Interviewer: The target is a leucine-rich repeat-containing domain protein from Rhabditida: MITECTPNLTHLALDVNHLSTTILQRYFSGGVKSQGSRLRSLKICRMRITYRILFAIARGARNLIDLETSQMLSVDDRFLAILGDNCRQLRCINLNGCRWVSDKGMAALARRCPLREVRIRGTACTDKSIYTLAQFCPDLEWISYADYSGNTLNITIH

The starting design is a 75-residue minibinder: NNRKRNDLVKELMMLLYDRLEGWLAGNPKYKVTQDTLDFVKKVLEAVKDSDNPEVKKEYKKLKKIKKKAKKVFAA

Structure prediction before any mutation:
């Protein structure tokens, strides 16, 4: 279990059942000088991270390139809006199974982030999100999406 | 870039076609509202003048099924 990070860490994977909110809040506090601002890649596998901690991550990990938050029930449109406001370099995001993410959250993210790879299977996103991604993300290379029959649709963009 | 947009637009029209077709067939997984029909109209308007053959093919298919779906929705 990794609950402590060095100032030079650029990749972090969290997979804990019990995580100190105080430690995480301090790690991502401090804005541009936070320890979390050095992260380029973050994977979160926890089901019980509160909104307060998620929003701290979004505000503190300002230089994030890759984010995986698959199957996270607390990941929703509000989190995506804050993420889009703060993580302007985000290229790759895996939201598979985040059932409270909808077209509204995807639009907030797509308007602000240079997305290249997006995974949104098992979300509440619809065909409108494909339109939004096409409109705002000229560097998009990959979309993983569930069609209306529940089959995985992988769209490679050349 | 126009080539990337043609690929995404083609896939979008195919998804919308499948949504309308499934709804017309009575499949409960497919939902169609007035917002859906308005969105299809918006997409069709955006690509009506495309010179890409694959986009033209999907445009014609989607336009035809939208007419059928609109009649059923209005009933």

Where do they meet?

Designer: The site spans a target helix carrying Asp127, Lys128, Ile130, Tyr131 and Ala134, plus strands and loops out to His158. The binder's first helix runs across it, while its second lies against Asp127, Lys128 and Tyr131. Every residue we discuss above position 75 is the target's, and the rest are the binder's. All structures and outcomes are computed predictions, with no lab measurement behind them.

Interviewer: True or false: mutating phenylalanine 39 to tryptophan is predicted to favor binding.

Designer: False; it disfavors predicted binding. Phe39, on the second helix, rests against the target's Asp127, Lys128 and Tyr131. The variant cannot be placed confidently, perhaps because the larger ring fits poorly.

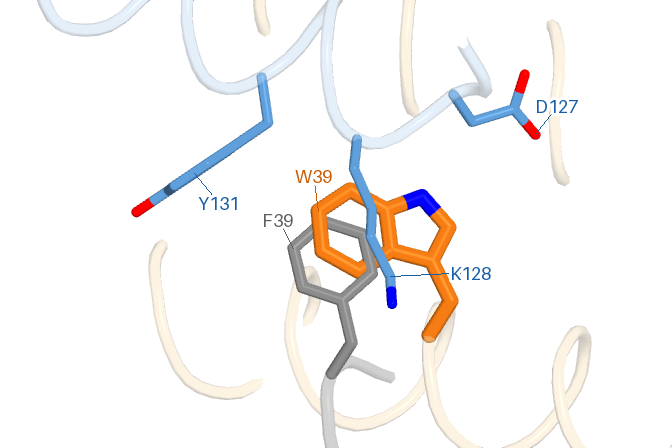
Phenylalanine 39 to tryptophan beside Asp127, Lys128 and Tyr131, with the old side chain gray, the new one orange and target residues blue. The close-ups each come from a single predicted structure, whose polar contacts are dashed; the text goes by what most predictions agree on, which may be fewer bonds.

Interviewer: How would phenylalanine 39 to tyrosine change engagement with the target?

Designer: It weakens modelled engagement. Only a hydroxyl is added, yet the binding position becomes uncertain, suggesting little tolerance for extra length or polarity.

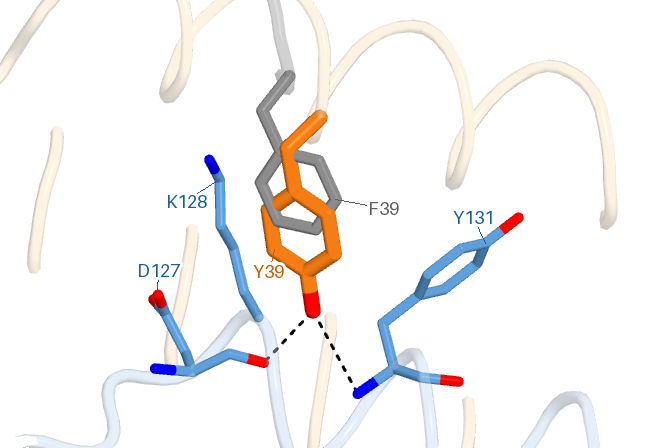
Phenylalanine 39 to tyrosine, with target Asp127, Lys128 and Tyr131.

Interviewer: Is binding worse or better with leucine 12 to tyrosine plus phenylalanine 39 to glutamine?

Designer: Worse, as predicted. Leu12, on the first helix, nestles against Asp127, Ile130 and Tyr131. Both hydrophobic contacts change at once and no reliable complex emerges, so neither mutation takes the blame alone.

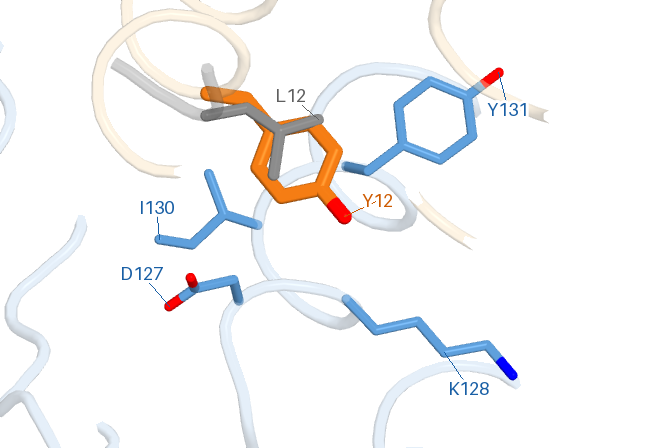
Leucine 12 to tyrosine, with target Asp127, Lys128, Ile130 and Tyr131.

Interviewer: Does arginine 19 to methionine, with aspartate 35 to arginine, bring stronger binding?

Designer: No, computed binding weakens greatly. Arg19 forms a salt bridge with Asp127 and hydrogen-bonds to Tyr148, while Asp35 pairs with Lys128. The variant's placement is unsure; removing one charge and reversing the other probably spoils that complementarity.

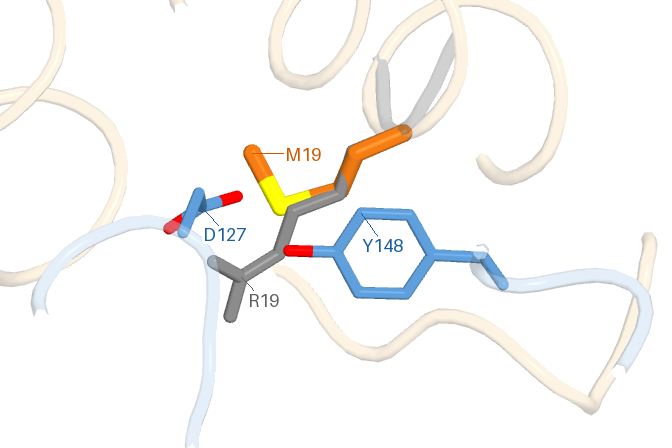
Arginine 19 to methionine, laid onto the earlier design's pose, with target Asp127 and Tyr148.

Interviewer: Help me understand how lysine 42 to glutamate affects recognition.

Designer: Predicted recognition improves, making this variant the incumbent, the best so far and the base for further mutations. Lys42, on the second helix, leans on Tyr131. Glutamate keeps that contact and adds a hydrogen bond to the tyrosine, which may contribute.

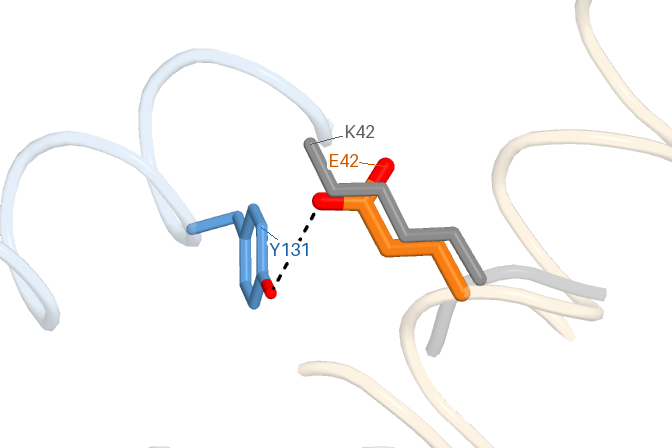
Lysine 42 to glutamate, with target Tyr131.

Interviewer: True or false: glutamate 42 to aspartate is expected to favor binding.

Designer: False; expected binding declines. Aspartate keeps the charge but makes no stable target contact. Being one carbon shorter, it apparently falls short of Tyr131.

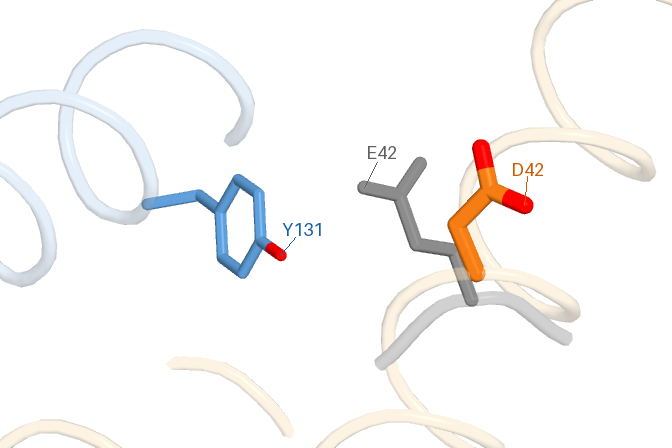
Glutamate 42 to aspartate, with target Tyr131.

Interviewer: How would arginine 5 to isoleucine, with valine 43 to leucine, change engagement?

Designer: It weakens predicted engagement sharply. Arg5, on the first helix, hydrogen-bonds to the backbone of Ala134, and Val43, on the second, touches Tyr131. Without a dependable structure, I cannot say which change hurts.

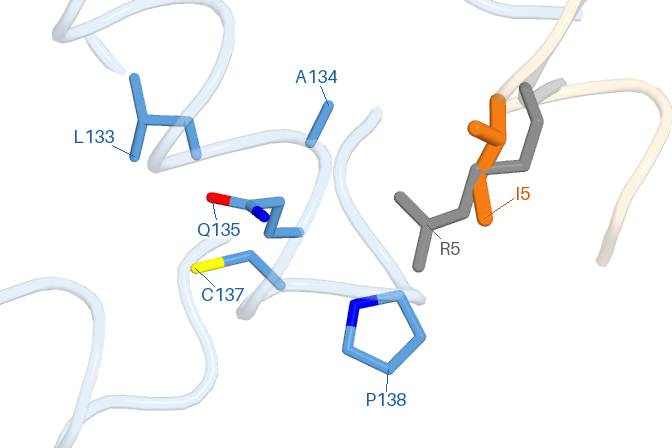
Arginine 5 to isoleucine, with target residues including Ala134, Gln135 and Pro138.

Interviewer: Is binding worse or better with glutamate 11 to aspartate?

Designer: Far worse, by prediction. Glu11, on the first helix, lies against Ile155 on a target strand. The variant has no convincing placement. Since the charge is unchanged, lost reach or aspartate's poorer helix-forming tendency may be responsible.

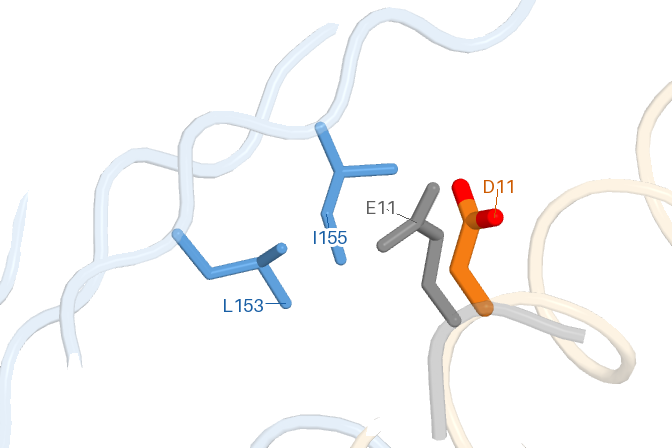
Glutamate 11 to aspartate, with target Leu153 and Ile155.

Interviewer: Does asparagine 1 to serine bring stronger binding?

Designer: No; computed binding roughly matches the incumbent, which stays. Asn1, at the binder's tip, only grazes Pro138, and serine makes no lasting contact, so little seems at stake.

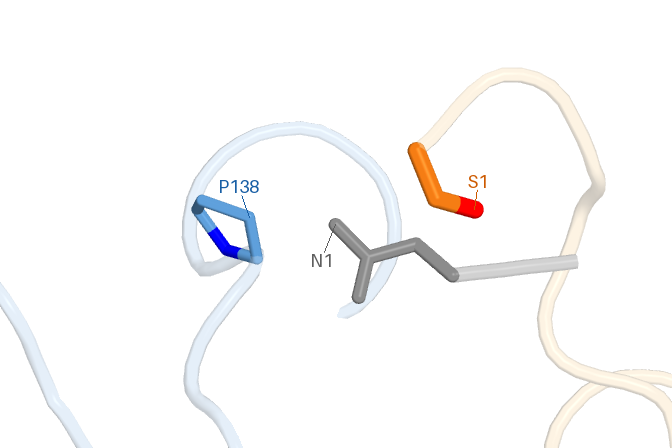
Asparagine 1 to serine, with target Pro138.

Interviewer: I wonder what tyrosine 30 to phenylalanine, with glutamate 42 to leucine, does to recognition.

Designer: Modelled recognition suffers badly. Tyr30, in a binder loop, touches Tyr148 and hydrogen-bonds to Ser149, while Glu42 bonds to Tyr131. Neither new side chain can hydrogen-bond, a possible cause, though the complex is too uncertain to confirm it.

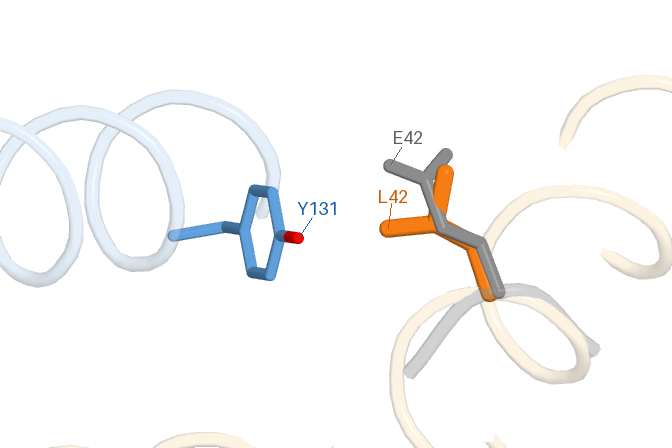
Glutamate 42 to leucine, with target Tyr131.

Interviewer: True or false: arginine 3 to serine plus phenylalanine 39 to lysine is predicted to favor binding.

Designer: False; the prediction is far worse, with no trustworthy arrangement. Arg3 merely brushes His158, so I suspect the exchange of a well-packed ring for a positive charge near Lys128, although this pair cannot isolate it.

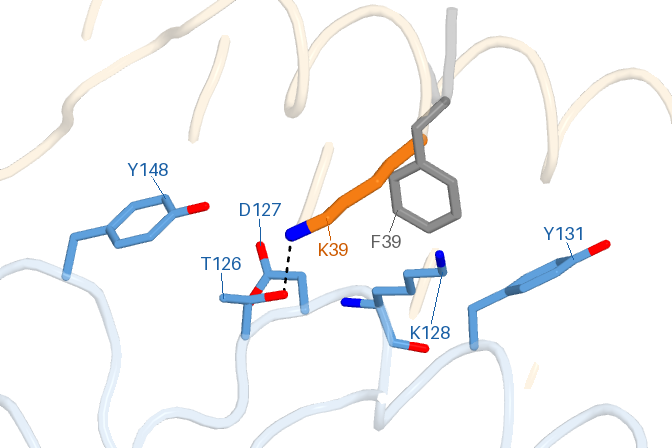
Phenylalanine 39 to lysine, with target residues including Asp127, Lys128 and Tyr131.

Interviewer: How would glutamate 42 to leucine, with alanine 46 to threonine, change engagement?

Designer: It weakens computed engagement. Leu42 still touches Tyr131 but lacks the hydrogen bond. Thr46 packs against and bonds to that tyrosine, which alanine scarcely reached. An added hydrogen bond evidently does not guarantee a net gain.

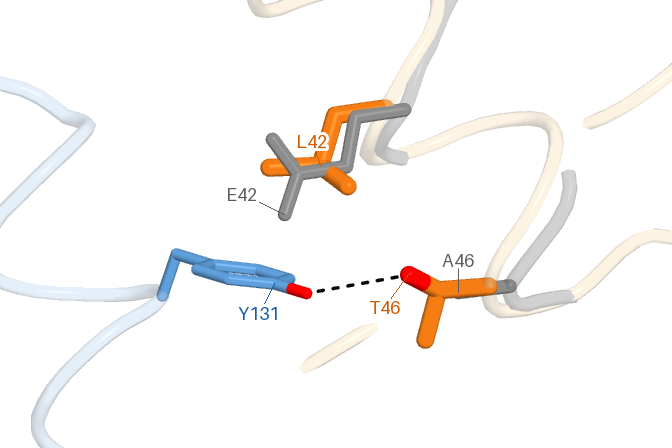
Glutamate 42 to leucine and alanine 46 to threonine, with target Tyr131.

Interviewer: Is binding worse or better with arginine 5 to phenylalanine?

Designer: Neither; predicted binding is about unchanged, so the incumbent stays. The ring meets Tyr131, Ala134 and Gln135, but the hydrogen bonds from Arg5 to Ala134 and Glu42 to Tyr131 disappear. Gains and losses may cancel.

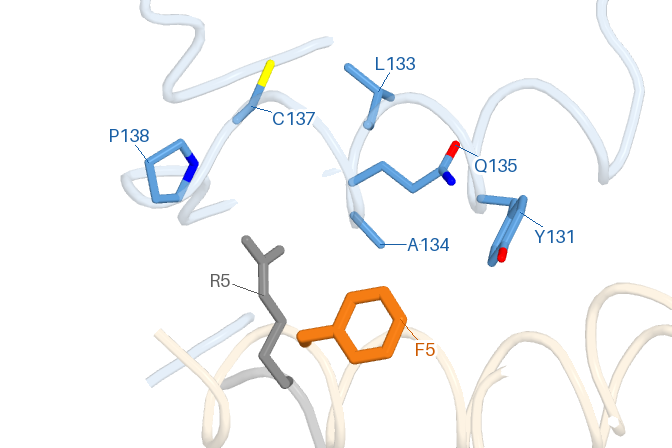
Arginine 5 to phenylalanine, with target residues including Tyr131, Ala134 and Gln135.

Interviewer: Does leucine 16 to arginine bring stronger binding?

Designer: No, modelled binding weakens severely. Leu16, on the first helix, sits against Asp127. Arginine might seem a natural partner, but no clear binding mode appears. Arg19 already pairs with that aspartate, so another long, positive side chain may crowd it.

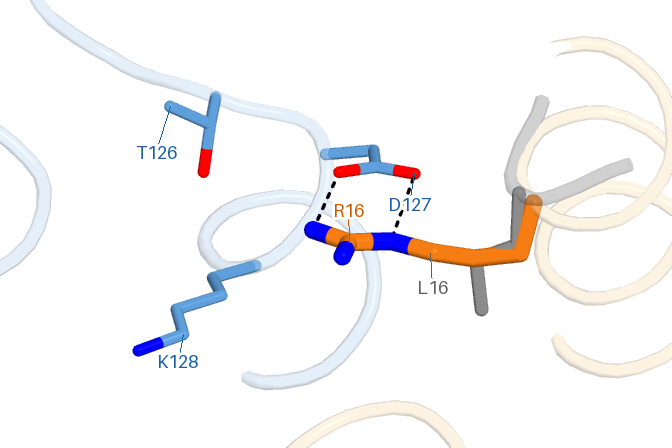
Leucine 16 to arginine, with target Thr126, Asp127 and Lys128.

Interviewer: What happens to recognition with leucine 12 to isoleucine and leucine 16 to glycine?

Designer: Predicted recognition suffers greatly. Both leucines contact the target helix, and the variant's position is unresolved. Isoleucine branches differently, while glycine removes a side chain and tends to loosen helices; either could matter.

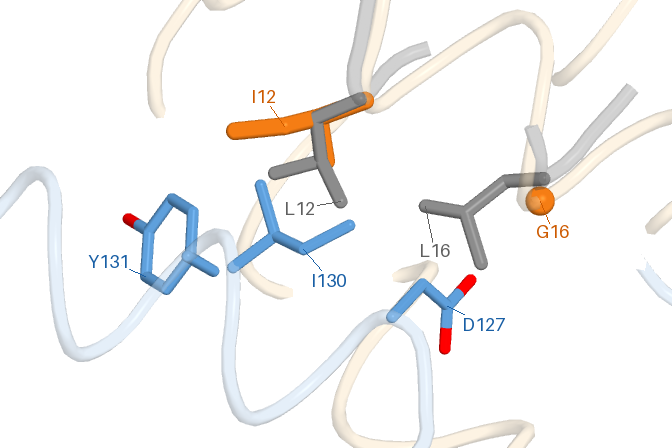
Leucine 12 to isoleucine and leucine 16 to glycine, with target Asp127, Ile130 and Tyr131.

Interviewer: True or false: valine 9 to methionine is expected to favor binding.

Designer: True, and this becomes the incumbent. Val9, on the first helix, has no consistent target contact, whereas the longer methionine reaches Tyr131. That packing seems to outweigh losing Glu42's hydrogen bond and Val43's contact with the same tyrosine.

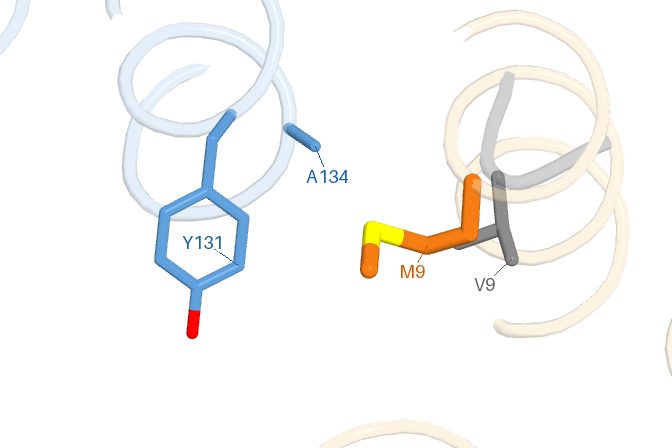
Valine 9 to methionine, with target Tyr131 and Ala134.

Interviewer: How would leucine 12 to methionine change engagement?

Designer: It weakens computed engagement drastically. Leucine fits against Asp127, Ile130 and Tyr131, while methionine leaves the docking in doubt. Both are hydrophobic, so shape probably matters here.

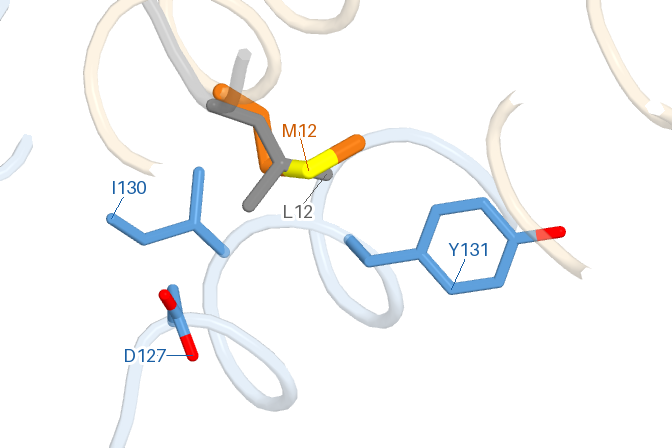
Leucine 12 to methionine, with target Asp127, Ile130 and Tyr131.

Interviewer: Is binding worse or better with arginine 5 to tyrosine plus aspartate 7 to valine?

Designer: Far better, by prediction, and both mutations enter the incumbent. Beforehand, Arg5 only skims Ala134, and Asp7 hardly reaches His158. Now Tyr5 rests on Ala134 and Val7 on Ile157. Glu11 also gains Leu153, while Asn1 leaves Pro138 and Lys4 leaves His158. Added nonpolar packing plausibly helps, but neither mutation can be credited alone.

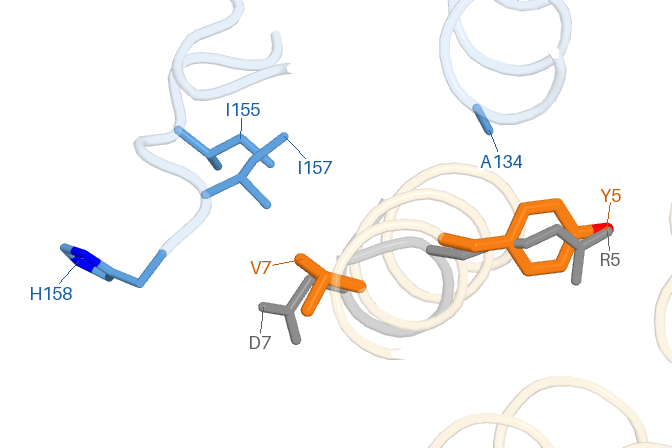
Aspartate 7 to valine and arginine 5 to tyrosine, with target Ala134, Ile155, Ile157 and His158.

Interviewer: Does phenylalanine 39 to valine bring stronger binding than the incumbent's?

Designer: No, predicted binding weakens. Valine retains Lys128 but loses Asp127 and Tyr131. Contacts shift elsewhere too, and Asp35's salt bridge to Lys128 goes. The smaller side chain seems unable to span this patch.

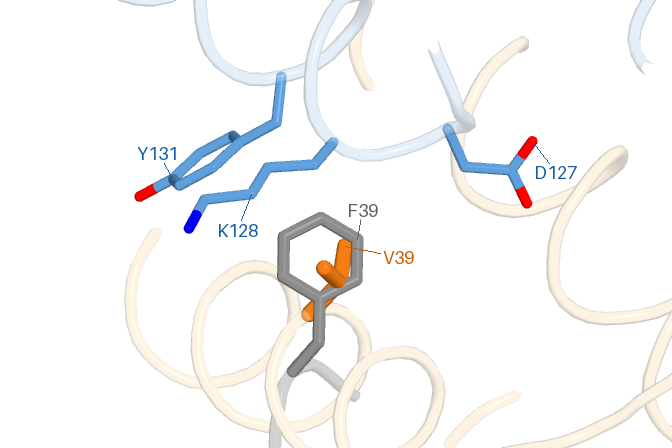
Phenylalanine 39 to valine, with target Asp127, Lys128 and Tyr131.

Interviewer: Which design ranks best overall?

Designer: The one combining arginine 5 to tyrosine, aspartate 7 to valine, valine 9 to methionine and lysine 42 to glutamate. It has a confident modelled interface and is predicted to bind far better than the start.

Its sequence is: NNRKYNVLMKELMMLLYDRLEGWLAGNPKYKVTQDTLDFVKEVLEAVKDSDNPEVKKEYKKLKKIKKKAKKVFAA

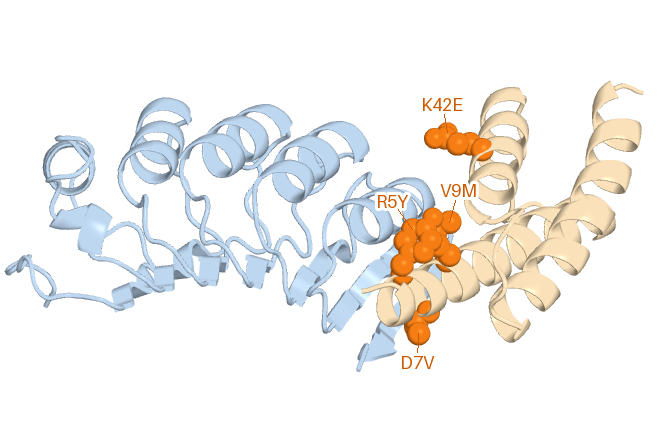
The whole final complex, with the target pale blue, the binder pale orange and side chains that differ from the start as orange spheres.

Interviewer: So what does this target want from a binder?

Designer: The predictions favor closely fitted hydrophobic side chains against the target helix: leucine at binder positions 12 and 16, and phenylalanine at 39. Beside them, they favor keeping Arg19 opposite Asp127 and Asp35 opposite Lys128, though those two are only examined together. Around the target's Tyr131, they prefer side chains with enough reach, methionine at 9 and glutamate at 42, even without a lasting hydrogen bond.

Toward Ala134 and Ile157, they favor tyrosine at 5 and valine at 7 as a pair, alongside Leu8. Glutamate at 11 joins Leu15 against the target's Leu153, although neither of those binder leucines is varied.

They argue against shortening the glutamates at 11 and 42, resizing or charging position 39, putting arginine at 16, or replacing Leu12 even with another hydrophobic residue.